Designing a nanobody against a Streptomyces DUF7716 domain

A protein surface that mixes carboxylates with hydrophobic side chains poses a chemical problem. Burying the hydrophobic groups is favorable, but stripping water from the neighboring acids is costly unless the binder supplies polar partners. The site studied here, on a DUF7716 domain-containing protein from Streptomyces, was such a surface, with aspartates and glutamates set among leucines, valines and tyrosines.

The target sequence was: MTLESVLRSINEIDDELIIYVPQAGHLSLASNVELLSLASVENVDPNLRYLLEVQLAKDVIETWSEWRNGTVPTVEEMFAAISYYAEWDSYIPVES

The starting binder, a nanobody (VHH) of 112 residues, was: EVQLVESGGGLVQAGGSLRLSCVASGIIRRGRPMAWYRQPPGNERDWVATITRYFTEYADSVKGRFTVSRDNAKNTLYLQMNSLEPEDTATYYCWDVISRIWGQGTLVTVSS

Co-folded model of the target and the binder:
């Protein structure tokens, strides 16, 4: 599955899963994603890296919307928000 | 760079309790996913528990007896182990999900 498909359906995905993405290369909406349980984190393919927990990704998307008066993000805006949080450990700021 | 040091292991009688600690050094964000594993003598590592910002999940064999907690101010992960049995004898490791770094381990021996 792609990161795009995960983001579009994220509210239907089990909160307890963790999102893994390719270690190498540049992260994009086309990137292949693995969703892994809390019990299986040790055996992750070394070519994958942790991105965010599913529940955290949902929180990031919800916070993006709340800071923007309930605006529904596009998948590109979801991607930017998720990528920013994964890199900076903080929510992507509202641009003035 | 994350480094992990476990402590609190020792010899305990069956039915007893121990609390293990895992001190993390380096920059640790609040709620960073961490796990406890154990390796019984002569066996492979077994998953014990994982803690995230939102959830804690336990292996069936330890549910109700073991509790994971953390103190973010001290960068410390805890494993409270109650009602210990000889089959809990193992070296216990903490593990950082993001960096995939193991601690050195702390030995727990439960005698009958």
């Amino acid at each position: 599955m792609t990161l795009e498909s995960v983001l579009r359906s994220i509210n239907e995905i089990d909160d307890e899963l963790i999102i893994y993405v390719p270690q190498a290369g540049h992260l994009s909406l086309a990137s292949n994603v693995e969703l892994l349980s809390l019990a299986s984190v040790e055996n992750v393919d070394p070519n994958l890296r942790y991105l965010l927990e599913v529940q955290l990704a949902k929180d990031v998307i919800e916070t993006w919307s709340e800071w923007r008066n309930g605006t529904v993000p596009t998948v590109e805006e979801m991607f930017a928000a998720i990528s920013y949080y994964a890199e900076w450990d903080s929510y992507i700021p509202v641009e003035s | 760079e994350v480094q992990l040091v476990e402590s609190g292991g020792g010899l305990v009688q069956a039915g007893g309790s121990l609390r293990l600690s895992c001190v993390a050094s380096g920059i640790i964000r609040r709620g960073r996913p961490m796990a406890w594993y154990r390796q019984p003598p002569g066996n492979e590592r077994d998953w014990v528990a994982t803690i995230t910002r939102y959830f804690t999940e336990y292996a069936d064999s330890v549910k109700g007896r073991f509790t994971v907690s953390r103190d973010n101010a001290k960068n410390t992960l805890y494993l409270q182990m109650n009602s210990l049995e000889p089959e809990d004898t193992a070296t216990y490791y903490c593990w950082d999900v993001i960096s995939r770094i193991w601690g050195q381990g702390t030995l727990v021996t439960v005698s009958s």

All structures and binding effects described here came from computation, not from experiment. Residues were numbered sequentially along each chain, not by an antibody scheme. Every swap was made in the binder, and each candidate was compared with the baseline, meaning the best design up to that point.

The first candidate was R29S+T52V+Y54W+I98M. In CDR1, Arg29 had formed a salt bridge with target Asp89. In CDR2, Thr52 had touched target Glu53, while Tyr54 lay against target Gln55 and Leu56 and hydrogen-bonded to Asp59. Ile98, in CDR3, had rested on target Tyr50. The candidate ranked far lower. It could not be placed reliably on the target, and no single swap could be blamed.

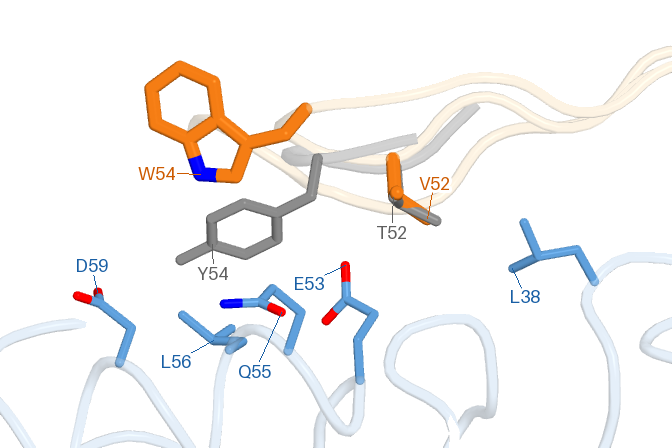
Y54W and T52V are laid onto the earlier pose near target Leu38, Glu53, Gln55, Leu56 and Asp59, with old side chains gray, new ones orange and target residues blue. These views use one predicted model apiece and draw its polar contacts as dashes; the text follows the consensus of the predictions, so the two can differ.

G31N+F55Y changed a CDR1 glycine that grazed target Glu53 and a CDR2 phenylalanine that lay against target Asp15, Glu16 and Gln55. Predicted binding was essentially unchanged, and the baseline stayed. Asn31 remained peripheral, while Tyr55 kept the ring's contacts and added a hydrogen bond to Asp15. That bond may only have repaid the cost of displacing water from the acid.

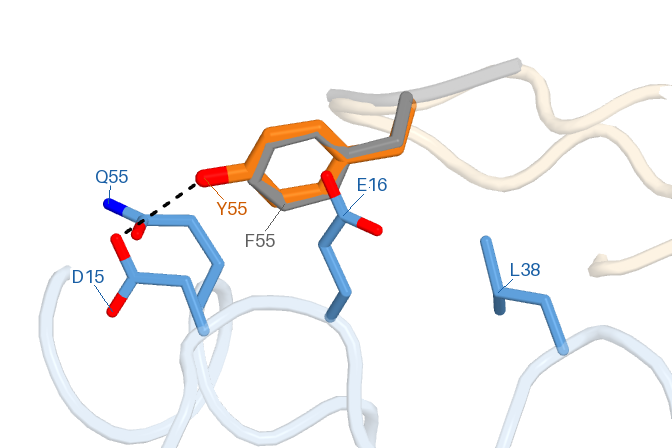
F55Y is shown with target Asp15, Glu16, Leu38 and Gln55.

R29N replaced the arginine paired with target Asp89. This candidate ranked about level with the baseline and was not kept. Asn29 hardly reached the aspartate, but binder Arg53 took up a salt bridge with it, which probably compensated.

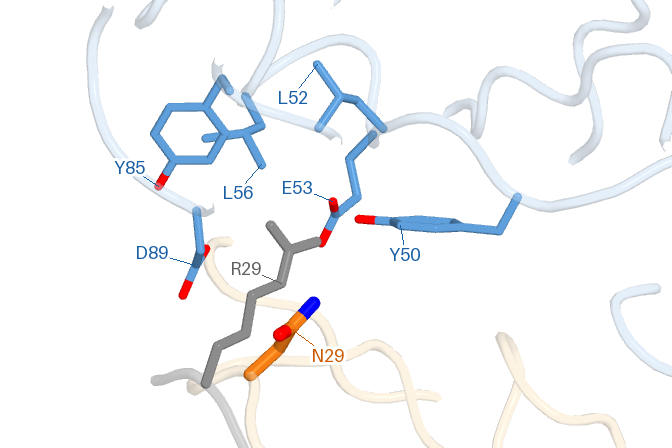
R29N is shown with target Tyr50, Leu52, Glu53, Leu56, Tyr85 and Asp89.

Y54R+E57W altered the tyrosine bonded to target Asp59, along with Glu57, which touched target Leu38 and sat near the like charge of Glu16. The pair was predicted to impair binding severely. Arg54 formed a salt bridge with Asp59 and a hydrogen bond to target Tyr91, and Trp57 lay against Glu16 and Leu38. However, framework Tyr37 and CDR2 Thr50 lost their hydrogen bonds to the backbone of target Glu42 and Leu38, respectively, and binder Arg53 lost its bond to target Tyr85. The longer side chains may have displaced the binder, trading established contacts for local gains.

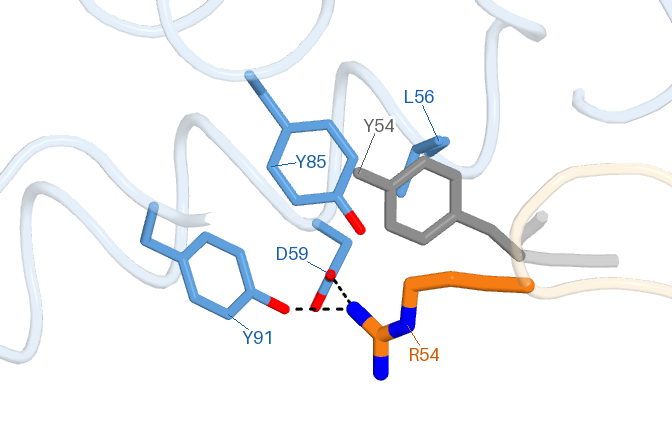
Y54R is shown with target Leu56, Asp59, Tyr85 and Tyr91, with the old binder laid onto the new pose.

T50Y enlarged the threonine that touched target Leu38 and bonded to its backbone. It underperformed in silico. The new tyrosine kept both interactions and reached target Val41, but binder Tyr37 lost its bond to the target backbone, and binder Trp47 and Thr52 lost contact with target Ala39 and Glu53. The ring probably needed more room than this position offered.

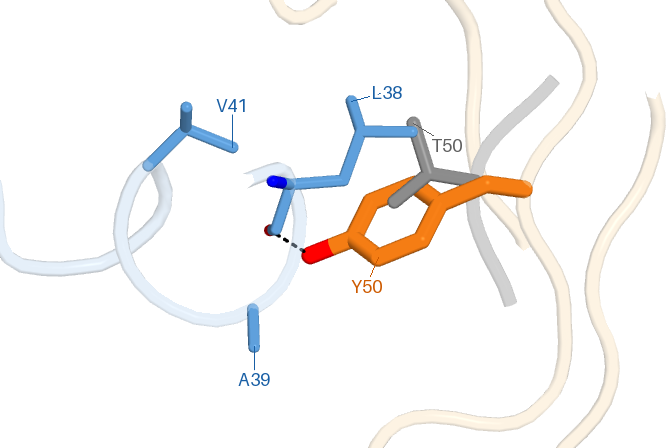
T50Y is shown with target Leu38, Ala39 and Val41.

In R53G+R100M, two arginines were replaced. Arg53 had hydrogen-bonded to target Tyr85, and Arg100, in CDR3, had lain on target Val44 while bonding to the backbone of Asp45 and Leu48. The result was a far poorer predicted binder. Gly53 made no lasting contact, and Met100 retained only the packing on Val44. Methionine can mimic arginine's aliphatic stem but not its hydrogen-bond donors, so lost polar contacts at either position were a likely cause.

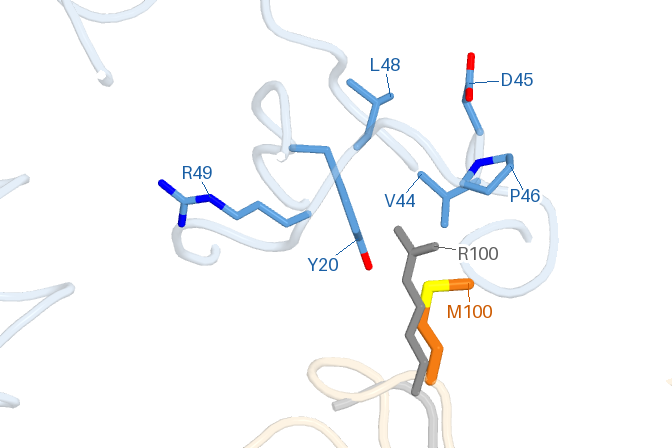
R100M is shown with target Tyr20, Val44, Asp45, Pro46, Leu48 and Arg49.

V97I added one carbon to a CDR3 valine resting on target Val41. The swap was predicted to diminish binding. Ile97 still touched Val41, but binder Tyr37 and Thr50 both lost their bonds to the target backbone. Even this little extra bulk seemed to push the surfaces out of register.

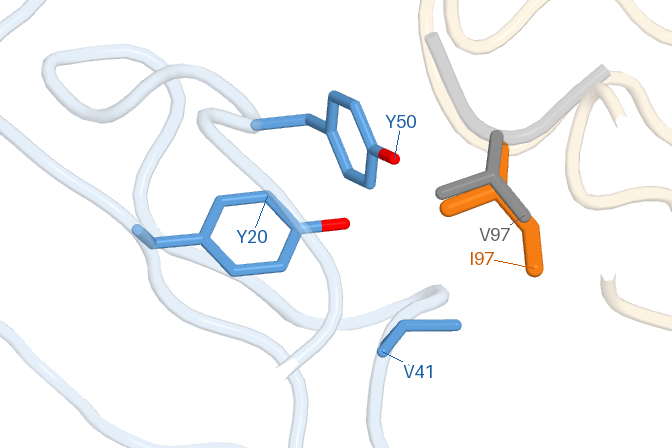
V97I is shown with target Tyr20, Val41 and Tyr50.

R29I+P33L put aliphatic side chains in place of the arginine at target Asp89 and a CDR1 proline on target Tyr50. The ranking hardly moved, so the starting design remained the baseline. Ile29 had no stable partner, whereas Leu33 spread across target Ile18, Tyr50 and Glu53. Its wider packing may have offset the loss of the salt bridge and of the bonds from binder Tyr37 and Thr50.

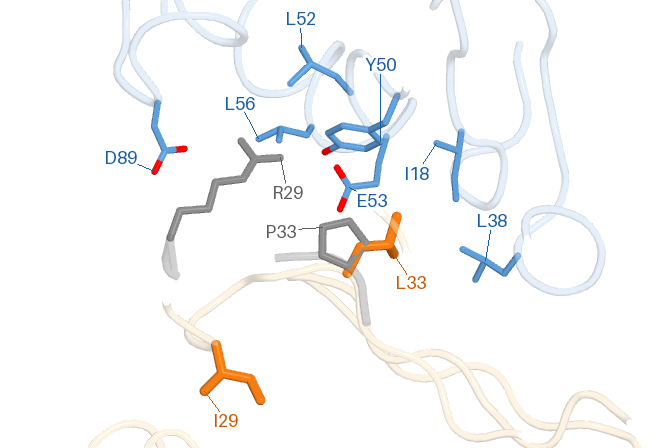
P33L and R29I are shown with target Ile18, Leu38, Tyr50, Leu52, Glu53, Leu56 and Asp89.

I28T changed a CDR1 isoleucine that had no consistent contact with the target. It ranked higher and became the baseline. Thr28 made no such contact either, although binder Arg53 gained a salt bridge with target Asp89. An indirect effect on the loop was plausible, but the contacts did not settle the matter, since the same bridge had appeared with R29N without a net gain.

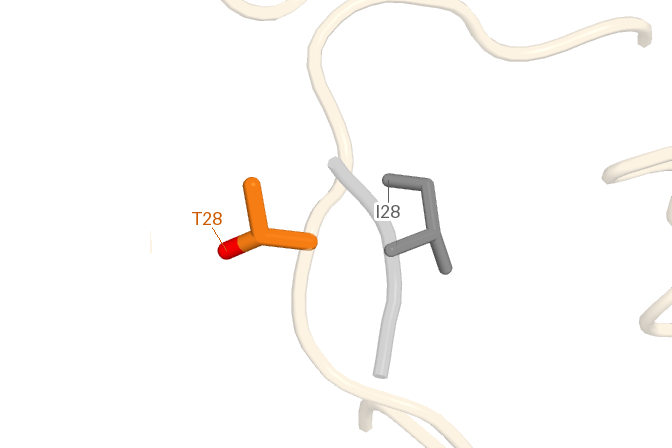
I28T is shown with no target residue close enough to be drawn.

Y54F, made on this new baseline, removed the hydroxyl that bonded to target Asp59 while preserving the ring on Gln55 and Leu56. It was a poorer predicted binder. Phe54 touched all of these residues but could not hydrogen-bond, and the bonds from binder Tyr37 and Thr50 also disappeared. The hydroxyl probably both satisfied the aspartate and helped to position the binder.

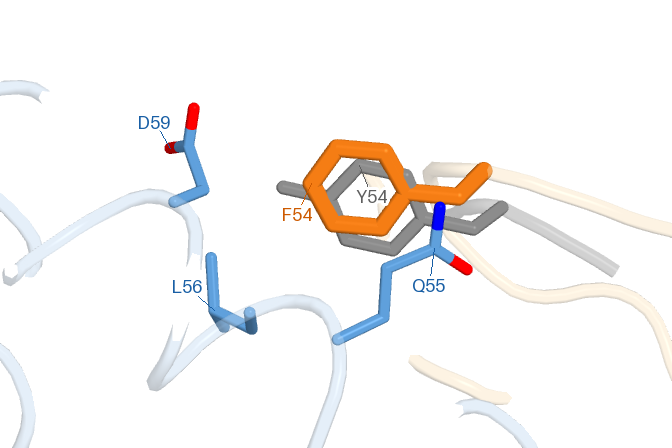
Y54F is shown with target Gln55, Leu56 and Asp59.

T52N replaced a threonine that now nestled against target Leu38 as well as Glu53. The candidate ranked far lower. Asn52 touched only Glu53, binder Thr50 lost its bond to the target backbone, and binder Phe55 and Trp102 lost contact with target Gln55 and Glu42. Threonine's compact, branched shape apparently suited this spot much better than an amide did.

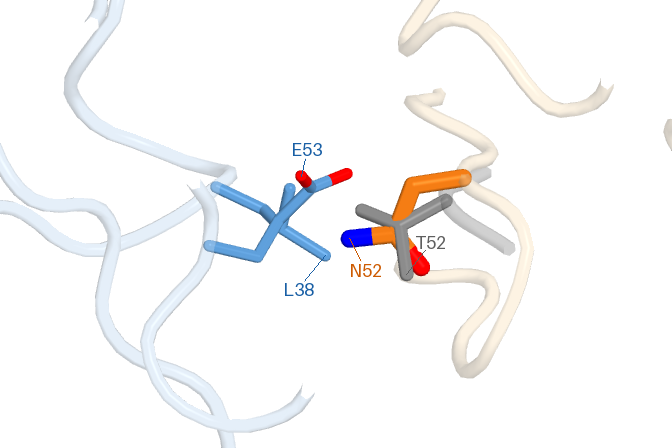
T52N is shown with target Leu38 and Glu53.

T52K put a long, positive side chain at the same position, beside target Leu38 and Glu53. It underperformed badly in silico. No dependable binding arrangement emerged, so new contacts could not be assigned. The nearby glutamate offered a complementary charge, but there was probably too little space for lysine.

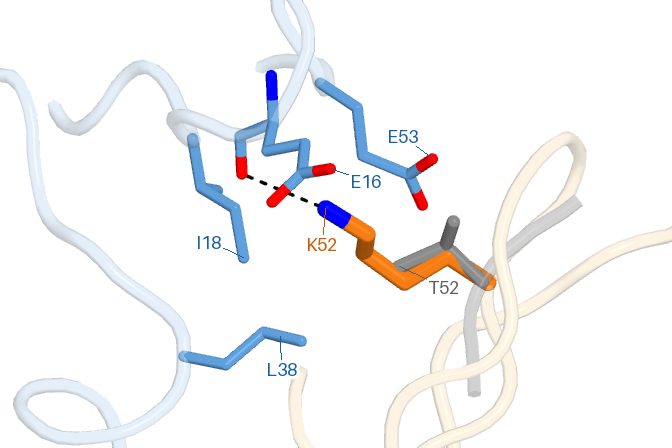
T52K is shown with target Glu16, Ile18, Leu38 and Glu53.

R29K+G31F returned to CDR1, where Arg29 now touched target Tyr50 while pairing with Asp89, and Gly31 still skimmed target Glu53. Together the swaps were predicted to boost binding, and both were carried forward. Lys29 lay against Asp89 and bonded to the backbone of target Ala86, while Phe31 made little contact. The backbone of binder Arg30 gained a hydrogen bond to Asp89, although binder Arg53 lost its salt bridge there. The loop may have settled more favorably, but neither swap could be credited alone.

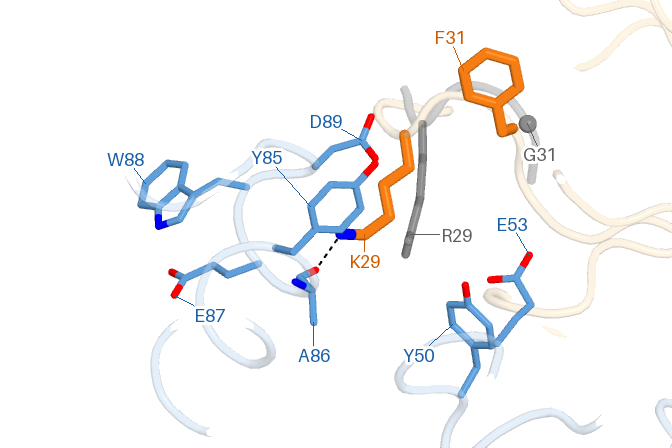
R29K and G31F are shown with target Tyr50, Glu53, Tyr85, Ala86, Glu87, Trp88 and Asp89.

R30K+T52I+Y54G+R100K involved all three loops. Arg30 had held target Asp89 by its backbone and a salt bridge, and Thr52 had touched target Leu38 and Glu53. Tyr54 had bonded to target Asp59, and Arg100 to the backbone of target Asp45 and Leu48. The combination was predicted to impair binding greatly, and it yielded no trustworthy complex. Crowding at position 52 or the missing ring at 54 could each have contributed.

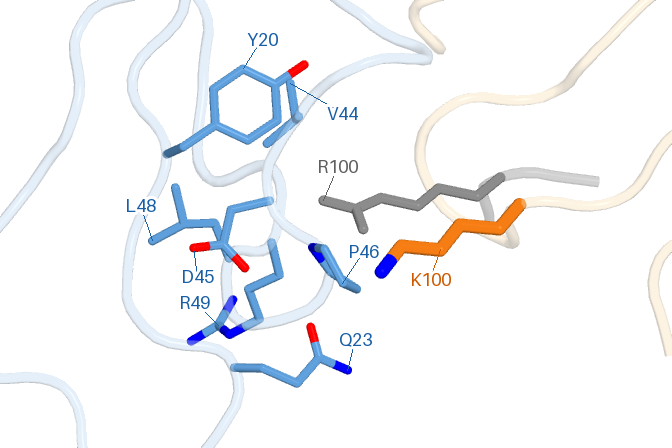
R100K is shown with target Tyr20, Gln23, Val44, Asp45, Pro46, Leu48 and Arg49.

K29N+T52H+E57R+R100F replaced the lysine bonded to target Ala86, the threonine against target Leu38 and Glu53, the glutamate near target Glu16, and the arginine bonded to target Asp45 and Leu48. This was a much poorer predicted binder. Its placement was too uncertain to read contacts from. Histidine may have crowded position 52, and a phenyl ring could not supply Arg100's hydrogen bonds, so the result said little about E57R itself.

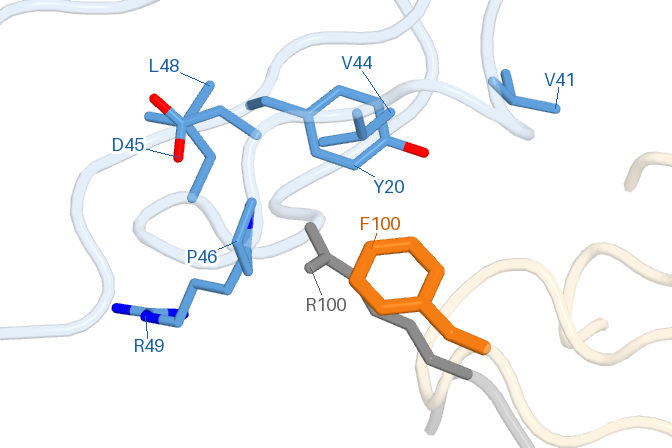
R100F is shown with target Tyr20, Val41, Val44, Asp45, Pro46, Leu48 and Arg49.

In R30S+R32P+F55H+E57K, the outgoing Arg30 had paired with target Asp89, while Arg32 had no regular partner. Phe55 had covered target Asp15, Glu16 and Gln55, and Glu57 had touched target Leu38 near Glu16. The candidate outperformed the baseline in silico and replaced it. Ser30 hydrogen-bonded to Asp89 through both backbone and side chain, Pro32 stayed clear of the target, and His55 kept the old ring's contacts. Lys57 still touched Leu38 and formed a salt bridge with Glu16. Turning repulsion into attraction was a likely contributor, though that swap was not tested alone.

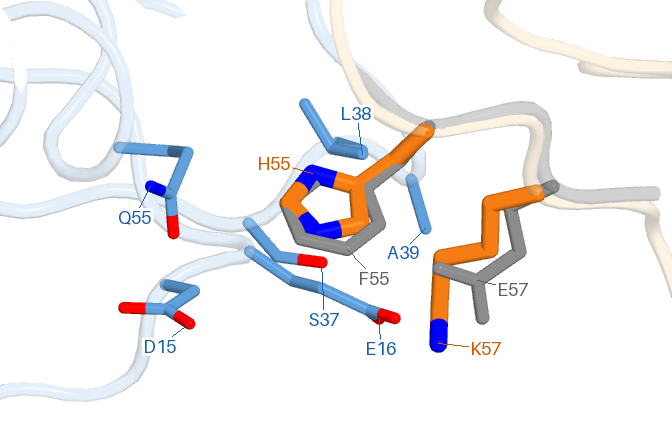
F55H and E57K are shown with target Asp15, Glu16, Ser37, Leu38, Ala39 and Gln55.

P33V+T52S+H55F+K57E changed Pro33, on target Tyr50 and Glu53, and Thr52, on target Leu38 and Glu53. It also reverted the histidine over target Asp15, Glu16 and Gln55 and the lysine paired with Glu16. It ranked lower. Val33 touched target Ile18 and Glu53 but not Tyr50, Ser52 lost Leu38, and Phe55 matched the histidine's contacts. Glu57 again faced a like charge. The restored repulsion and thinner packing could both have mattered.

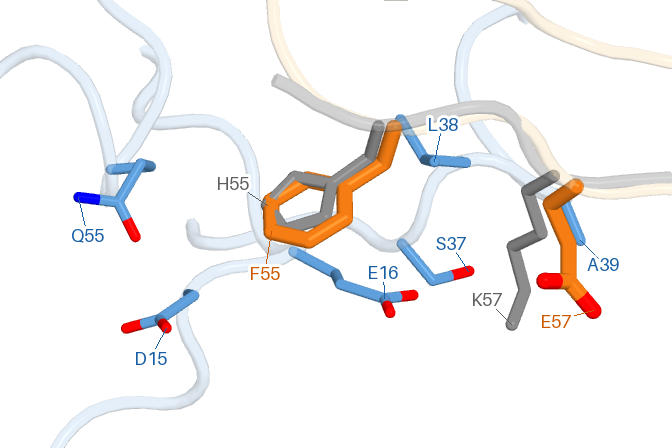
H55F and K57E are shown with target Asp15, Glu16, Ser37, Leu38, Ala39 and Gln55.

The best design overall therefore carried I28T+R29K+R30S+G31F+R32P+F55H+E57K. It ranked far higher than the starting nanobody, and its interface was predicted with confidence.

Its sequence was: EVQLVESGGGLVQAGGSLRLSCVASGITKSFPPMAWYRQPPGNERDWVATITRYHTKYADSVKGRFTVSRDNAKNTLYLQMNSLEPEDTATYYCWDVISRIWGQGTLVTVSS

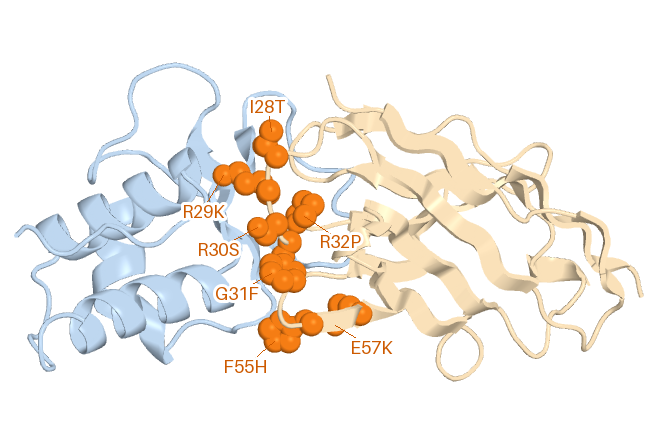
The final complex is shown with the target pale blue, the binder pale orange and the side chains that differ from the start as orange spheres.

Taken together, the predictions favored compact residues against the target's hydrophobic patch: binder Thr50 and Thr52 at Leu38, and Val97 at Val41. Each single swap that enlarged one of them ranked lower, with position 52 the most sensitive. Framework Tyr37, Trp47 and Trp102, with CDR3 Trp95, covered target Ala39, Val41 and Glu42, while binder Pro33 and Ile98 rested on target Tyr50, although most of these were never varied.

Around that patch, the predictions favored well-placed hydrogen-bond donors. Binder Tyr54 offered a ring to target Gln55 and Leu56 and a hydroxyl to Asp59. Binder Arg53 and Arg100 served target Tyr85 and the backbone of Asp45 and Leu48, though their value was tested only in combinations. The best design also placed Lys57 opposite target Glu16, a ring at position 55 beside target Asp15, and Lys29 and Ser30 at target Ala86 and Asp89, where a salt bridge appeared dispensable. The predictions argued against extra bulk at positions 50, 52 and 97, against removing the hydroxyl of Tyr54, and, less directly, against an acid facing Glu16 or any swap that cost binder Tyr37 and Thr50 their hydrogen bonds to the target backbone.